# Mutating a minibinder against a LytTr DNA-binding domain-containing protein

The target is a LytTr DNA-binding domain-containing protein from Spirosomataceae.

Target sequence: MKKCINADPHDIVMLKAEANYTVYYFKNGEKYISGFTLKIHEEKEELKSFIRVNRSHLLNPEHIKKLKTKDKVTRILMSNGVETHVSRRRNPFKAAL

Starting binder sequence: SNAIDRVEAVMASLSPRERRIFSNAMASTLRRHGVEGFDVKMPERDARIFRDVMREFRRRLKAAQ

Structure prediction before any mutation:
């Protein structure tokens, strides 16, 4: 079985869960599709700085462009234009915000 | 187009139920080939794997009727 993708984490904007597989989004617009779930990738040492904000999104904080809370909903805009939200169950920012 | 574009095109055309079936077929096929995922730098390998994904997906779709 192949090891992890050979990529610099600084080049990774985010990971997204799609059912049972994971998509990596790179800053150059390229993608990688892994057959492993987001949970497996989230636990990798090279991705420890990434922030799981909901069931489907693991974000590189270096690539967060905007973070805005309105009406108790936190929304995040990534450098690649993807928008997502912080799950109420997974509020990783409550201690840092 | 590469295999990643093809996966995305297929997923976009599927219902939520079909997407789960496709995702399972893809994961199973990647495991059988001993690879972690699709990579744009390996287009010939990926093309072979994608064909096997579609064959497995069609088989599972038929079995789920």
């Amino acid at each position: 079985m192949k090891k992890c993708i050979n990529a610099d984490p600084h080049d990774i904007v985010m990971l997204k869960a799609e059912a049972n597989y994971t998509v990596y989004y790179f800053k150059n617009g390229e993608k990688y599709i892994s057959g492993f779930t987001l949970k497996i990738h989230e636990e990798k040492e090279e991705l420890k700085s990434f922030i799981r904000v909901n069931r489907s999104h693991l974000l590189n904080p270096e690539h967060i462009k905007k973070l805005k809370t309105k009406d108790k909903v936190t929304r995040i805009l990534m450098s690649n234009g993807v928008e997502t939200h912080v799950s109420r169950r997974r509020n990783p920012f409550k201690a840092a915000l | 187009s590469n295999a990643i574009d093809r996966v995305e095109a297929v997923m976009a055309s599927l219902s939520p139920r079909e997407r789960r079936i496709f995702s399972n077929a893809m994961a199973s096929t990647l495991r059988r080939h001993g690879v972690e995922g699709f990579d744009v730098k390996m287009p010939e390998r990926d093309a072979r794997i994608f064909r096997d994904v579609m064959r497995e997906f069609r088989r599972r779709l038929k079995a789920a009727q």

All structures and binding outcomes described here come from computation, not measurement.

Candidate 1. Binding to the target under p.Asp39Ser/p.Val40Glu is predicted to improve. Both positions lie in a binder loop, where Ser39 rests against target Tyr32 as the aspartate did. Val40 only grazes target Glu30 and Lys31, whereas the longer Glu40 lies against Glu30 and hydrogen-bonds to the backbone of Lys31. That bond may outweigh the cost of bringing like charges together, and removing Asp39 may ease the repulsion, but the two effects cannot be separated. This candidate becomes the parent sequence, on which further mutations are made.

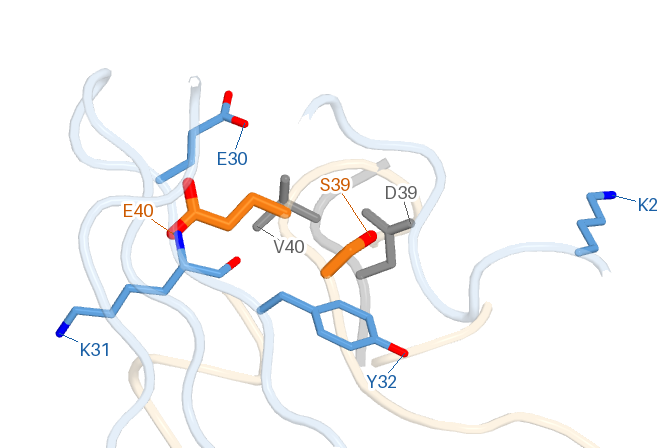
The p.Asp39Ser/p.Val40Glu sites, with old side chains in gray, new ones in orange, and target residues including Glu30, Lys31 and Tyr32 in blue. In every panel, a dashed line is a polar contact in that particular model; the description keeps to bonds found in a majority of the models.

Candidate 2. For the p.Leu30Tyr variant, the prediction is this: it binds the target far worse. Leu30, in the binder's second helix, makes only glancing contact with target Gly35, and with tyrosine there the binder has no reliable placement. So light a contact explains little, though the larger ring may simply not fit. The parent sequence stays.

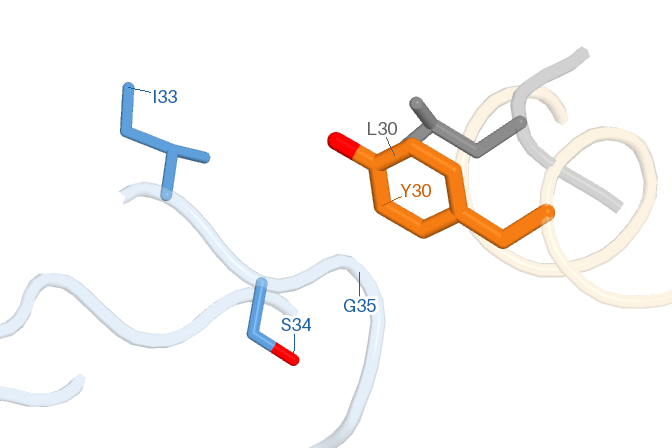
The p.Leu30Tyr site beside target Ile33, Ser34 and Gly35.

Candidate 3. The p.Asn24Glu/p.Glu36Asp/p.Ser39Pro variant greatly underperforms the parent sequence in predicted binding, and no trustworthy complex emerges. In the parent, Asn24 of the second helix hydrogen-bonds to target Asn20. In the loop, Glu36 touches target Cys4 and Phe36 and pairs backbone to backbone with target Gly35, while Ser39 meets target Tyr32. Proline could distort this loop, but any of the three mutations might be responsible, and none is kept.

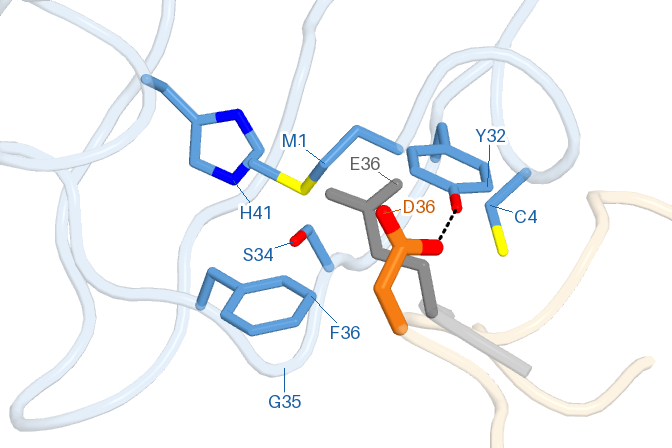
The p.Glu36Asp site among target residues including Cys4, Gly35 and Phe36.

Candidate 4. The mutations p.Arg20Asn/p.Glu36Tyr are expected to leave the binder holding the target less tightly. Position 20, in the second helix, stays peripheral, brushing target Asn20 instead of Ala19. Tyr36 loses the backbone bond to target Gly35 and only skims target Ile5 and Tyr32. The whole binder shifts: its Ile4 gains contact with target Tyr32, and its Ser23 and Ala27 make new contacts with target Asn20. However, binder Val7 and Met26 leave target Ile33, and binder Phe38 loses its backbone bond to that residue. The gains apparently do not repay the losses, and the parent sequence stands.

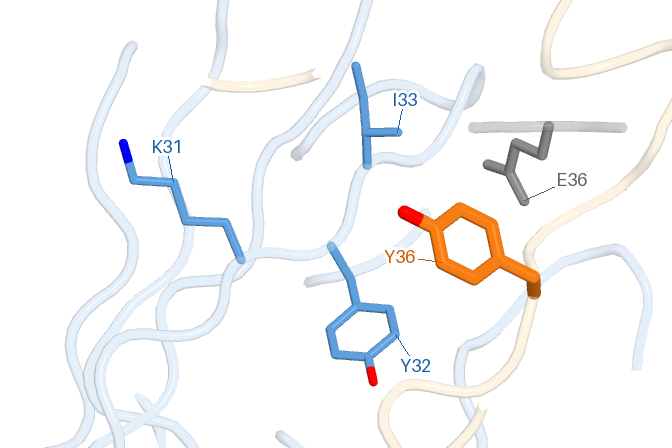
The p.Glu36Tyr site with target Lys31, Tyr32 and Ile33, the parent binder overlaid on the candidate's pose.

Candidate 5. Modelled binding under p.Ser23Ile/p.Glu36Trp/p.Phe38Leu is severely impaired, with no dependable bound arrangement. The parent's Ser23, in the second helix, hydrogen-bonds to the backbone of target Asn20 and nestles against Asn20 and Tyr21. Isoleucine has no hydroxyl for such a bond. The other mutations alter the loop residues that pair with the backbones of target Gly35 and Ile33. With several contacts at risk together, the cause is unclear, and the candidate is dropped.

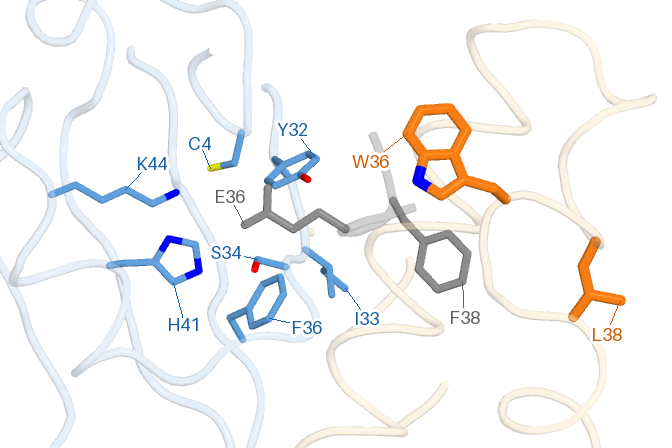
The p.Glu36Trp/p.Phe38Leu sites, overlaid on the parent's pose, with target Tyr32, Ile33 and Phe36.

Candidate 6. With p.Ser23Thr, the computed result is that the variant binds the target worse. Thr23 still sits against target Asn20 and Tyr21 and still hydrogen-bonds to Asn20, but no longer to its backbone. Threonine's extra methyl group probably changes how the hydroxyl is presented in a snug site, so even a conservative mutation can carry a cost. Serine stays.

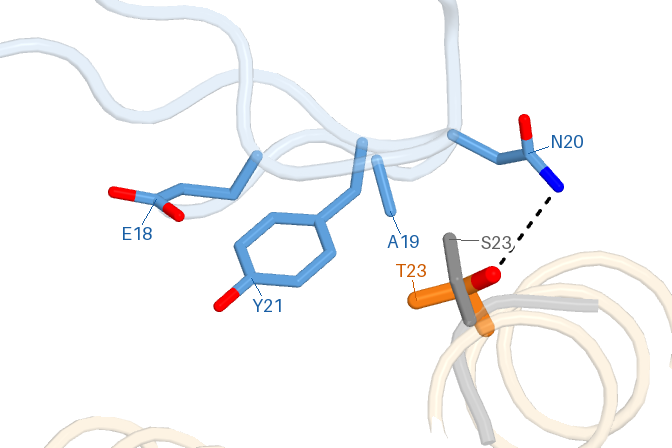
The p.Ser23Thr site with target Glu18, Ala19, Asn20 and Tyr21.

Candidate 7. The p.Ile4Val/p.Glu40Lys variant's predicted binding falls short of the parent sequence's. Val4, in the first helix, keeps isoleucine's contacts with target Lys31 and Ile33. Lys40 might seem a natural partner for target Glu30, yet it makes no lasting contact with the target. The bond to the backbone of target Lys31 disappears, as does one from the backbone of binder Gly37 to target Tyr32. This suggests that hydrogen bonding matters more here than charge matching, although the smaller Val4 may also contribute. Neither mutation is kept.

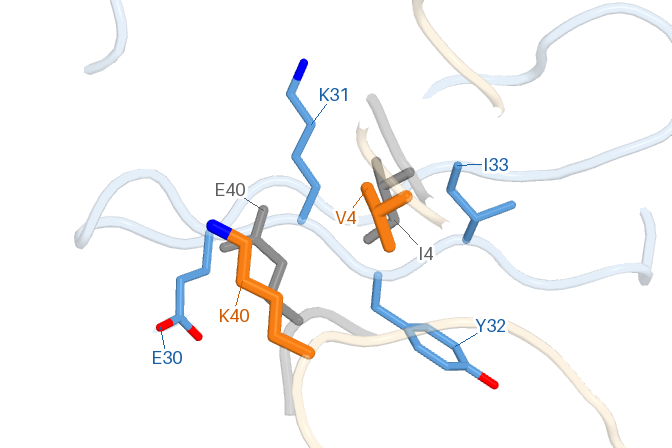
The p.Ile4Val/p.Glu40Lys sites with target Glu30, Lys31, Tyr32 and Ile33.

Candidate 8. The pair p.Ala27Arg/p.Phe38His is predicted to leave the binder attached far less tightly, without a credible position on the target. In the parent, Ala27 of the second helix just reaches target Gly35, while Phe38 lies against target Ile33 and bonds to its backbone. The more polar histidine is plausibly a poorer partner for isoleucine, but the arginine's effect is not isolated. The parent sequence is unchanged.

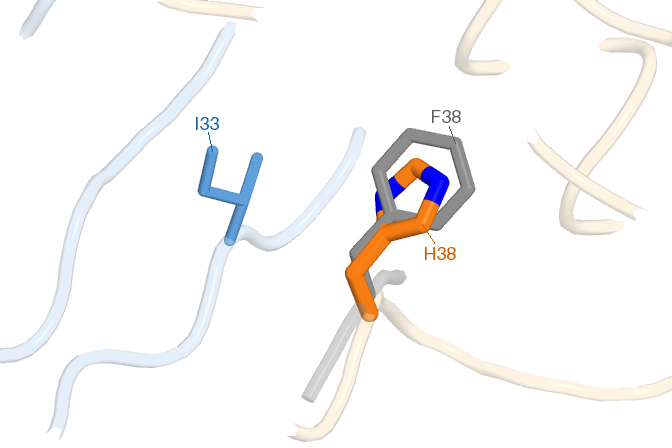
The p.Phe38His site next to target Ile33.

Candidate 9. Binding under p.Ser23Ile alone is computed to be severely impaired, and the binder cannot be placed with any certainty. This mutation would therefore suffice to explain candidate 5, though that does not clear its companions there. Serine, threonine and isoleucine fare progressively worse, consistent with the site by target Asn20 and Tyr21 preferring a small, polar side chain. Ser23 remains.

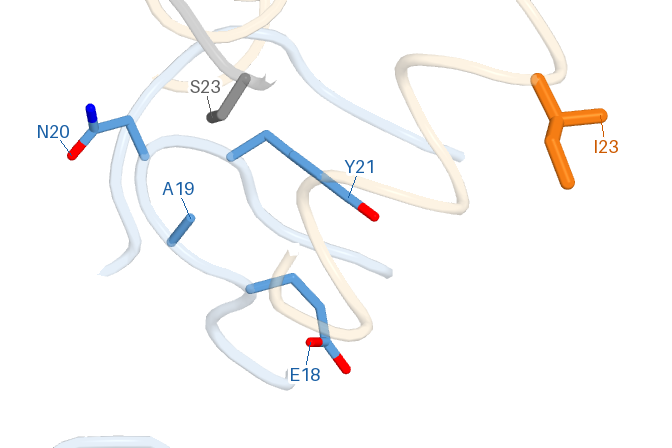
The p.Ser23Ile site, overlaid on the parent's pose, with target Ala19, Asn20 and Tyr21.

Candidate 10. For p.Ile4Glu, the prediction runs as follows: it binds the target much worse. The parent's Ile4 leans on target Lys31 and Ile33, and the variant yields no reliable complex. Glutamate could in principle pair with the lysine, but it would also put a charge beside the nonpolar Ile33, probably spoiling a hydrophobic contact. Ile4 is retained.

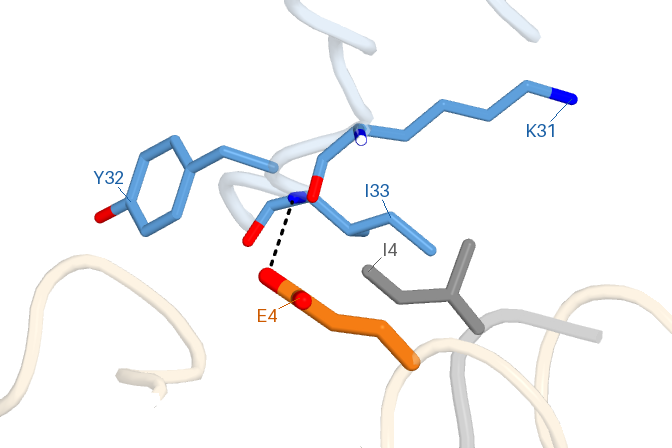
The p.Ile4Glu site with target Lys31, Tyr32 and Ile33.

Candidate 11. The p.Glu36Ile/p.Phe38Val variant trails the parent sequence by a wide margin in modelled binding, and its position on the target is unresolved. Both original residues form backbone hydrogen bonds, to target Gly35 and Ile33 respectively. Such bonds can still depend on side chains: branching near the backbone may reshape the loop, and valine offers Ile33 less surface than phenylalanine does. Both mutations are discarded.

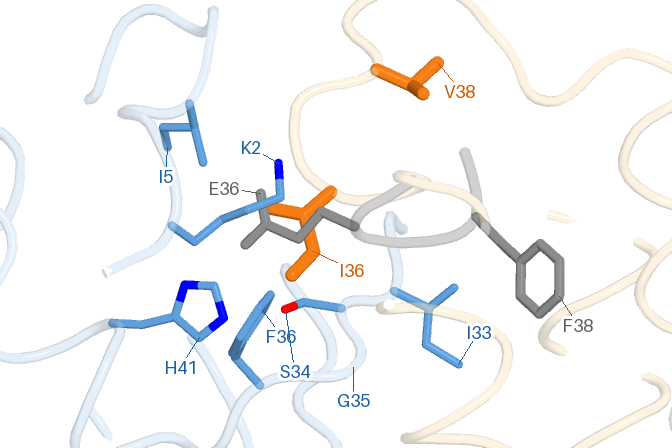
The p.Glu36Ile/p.Phe38Val sites with target residues including Ile33, Gly35 and Phe36.

Candidate 12. Together, p.Ile4Tyr/p.Arg20Lys/p.Ser39Thr are expected to leave the binder gripping far less tightly, with no convincing bound structure. In the parent, Arg20 hardly reaches target Ala19, and Ser39 contacts target Tyr32. Their replacements are chemically mild, so suspicion falls on the bulky Tyr4 beside target Lys31 and Ile33, though this is only an inference. The parent sequence carries on.

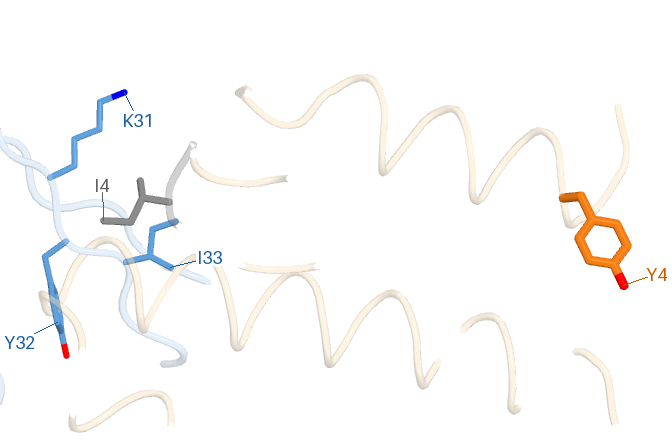
The p.Ile4Tyr site, overlaid on the parent's pose, with target Lys31, Tyr32 and Ile33.

Candidate 13. Predicted binding under p.Glu36Asn is improved. Asn36 keeps the loop's backbone bond to target Gly35 and its contact with target Phe36, and it touches target Lys3 in place of Cys4. This small exchange does not clearly explain the gain, but a shorter, neutral side chain may sit more comfortably here. The mutation joins the parent sequence.

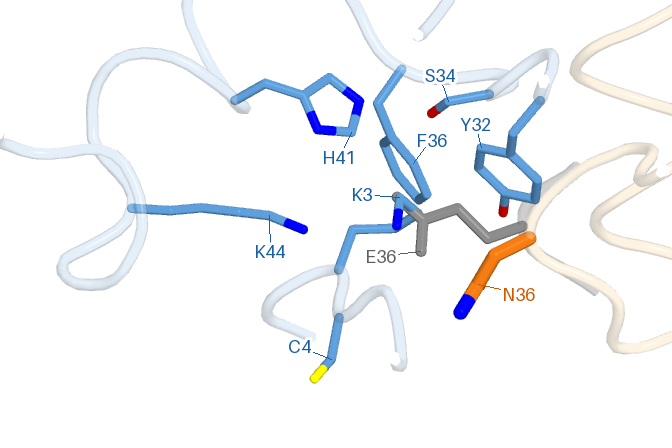
The p.Glu36Asn site among target residues including Lys3, Cys4 and Phe36.

Candidate 14. With p.Ile4Trp/p.Ser23Leu/p.Leu30Thr, the computed result is that the variant binds far worse and has no trustworthy placement. Tryptophan adds bulk where Ile4 meets target Lys31 and Ile33, leucine removes the hydroxyl that bonds to target Asn20, and threonine alters a light contact with target Gly35. The result fits the earlier sensitivity at these positions without singling one out. None of the mutations is carried forward.

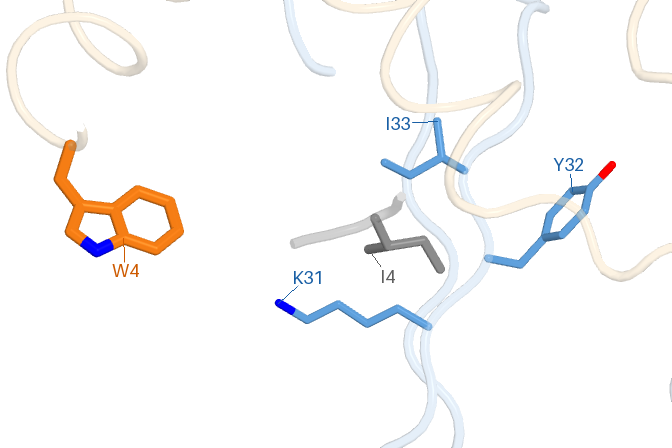
The p.Ile4Trp site, overlaid on the parent's pose, with target Lys31, Tyr32 and Ile33.

Candidate 15. The p.Asn36Asp/p.Glu40Ala variant underperforms the parent sequence in predicted binding. Asp36 keeps the contacts with target Gly35 and Phe36 and adds hydrogen bonds to target Tyr32 and the backbone of target Cys4. Ala40, however, loses hold of target Glu30 and Lys31, and binder Lys41 loses its salt bridge to Glu30. As in candidate 7, removing Glu40 is a plausible cause, although restoring a negative charge at position 36 could also hurt. The parent sequence stays.

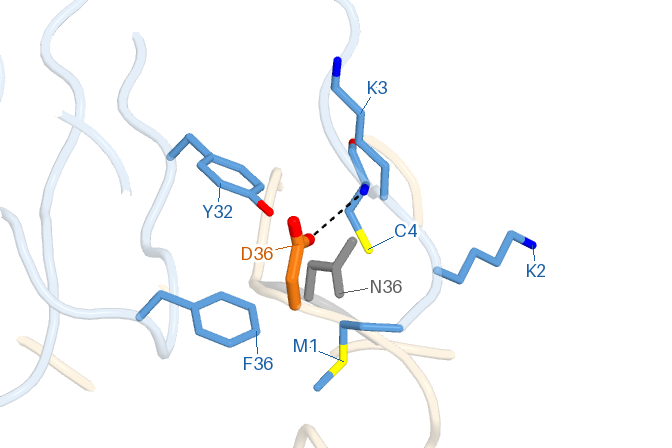
The p.Asn36Asp site with target residues including Lys3, Cys4, Tyr32 and Phe36.

Candidate 16. The mutations p.Arg19Lys/p.Ala27Lys/p.Ser28Ala are predicted to leave the binder holding the target more tightly. All lie in the second helix. Position 19 still only grazes target Ala19, and position 28 has no persistent target contact before or after. Where Ala27 scarcely reached target Gly35, Lys27 lies along target Asn20 and Gly35 and hydrogen-bonds to the Asn20 backbone. Binder Ser23 gives up its own bond to that backbone but still hydrogen-bonds to the residue. Lysine's reach is the most visible explanation, though alanine at 28 may also stabilize the helix. All three mutations are kept.

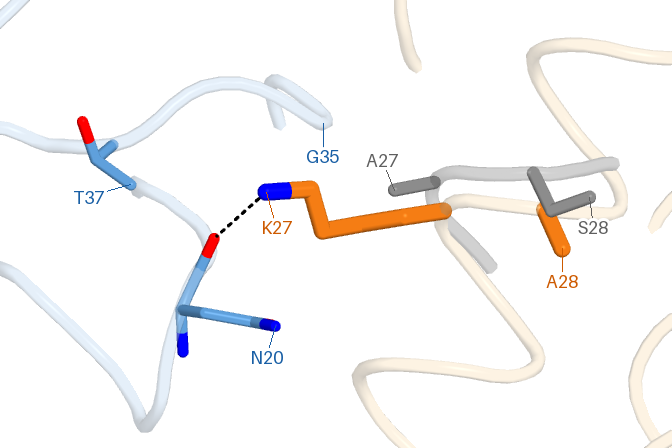
The p.Ala27Lys/p.Ser28Ala sites with target Asn20, Gly35 and Thr37.

Candidate 16 is the best design overall, with predicted binding far better than that of the starting binder. It carries p.Arg19Lys/p.Ala27Lys/p.Ser28Ala/p.Glu36Asn/p.Asp39Ser/p.Val40Glu.

Final binder sequence: SNAIDRVEAVMASLSPREKRIFSNAMKATLRRHGVNGFSEKMPERDARIFRDVMREFRRRLKAAQ

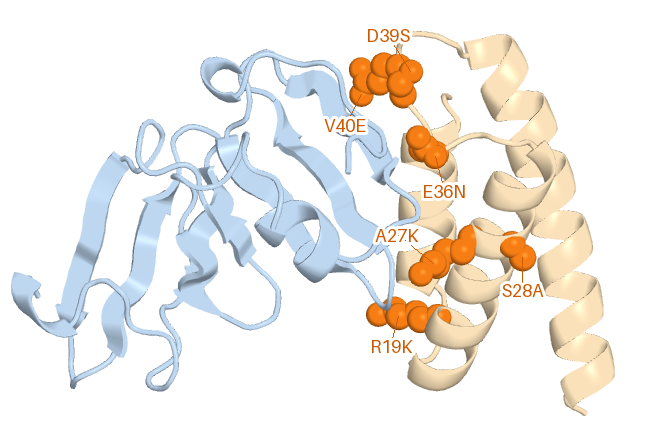
The whole final complex, with the target in pale blue, the binder in pale orange, and side chains that differ from the start as orange spheres.

The predictions favor a binder that covers target Ile33 and Tyr21 with nonpolar side chains. Binder Ile4, Val7, Met26 and Phe38 surround the isoleucine, and Met11 and Met26 meet the tyrosine, while binder Glu8 forms a salt bridge with target Lys31. Around target Asn20 they favor polar partners: a small serine at binder position 23, asparagine at 24 and, apparently, a long lysine at 27.

In the binder loop, the predictions favor backbone pairing from positions 36 and 38 to target Gly35 and Ile33, with asparagine preferred to glutamate at 36. Binder Gly37 and Ser39 engage target Tyr32, Glu40 bonds to the backbone of target Lys31 despite the nearby like charge, and Lys41 pairs with target Glu30.

The clearest things to avoid, each predicted to weaken binding on its own, are glutamate at binder position 4, threonine or isoleucine at 23, and tyrosine at 30. Aromatic residues at 4, large nonpolar or aromatic residues at 36, and replacements for Phe38 or Glu40 also look unfavorable, though that evidence comes only from combined mutations.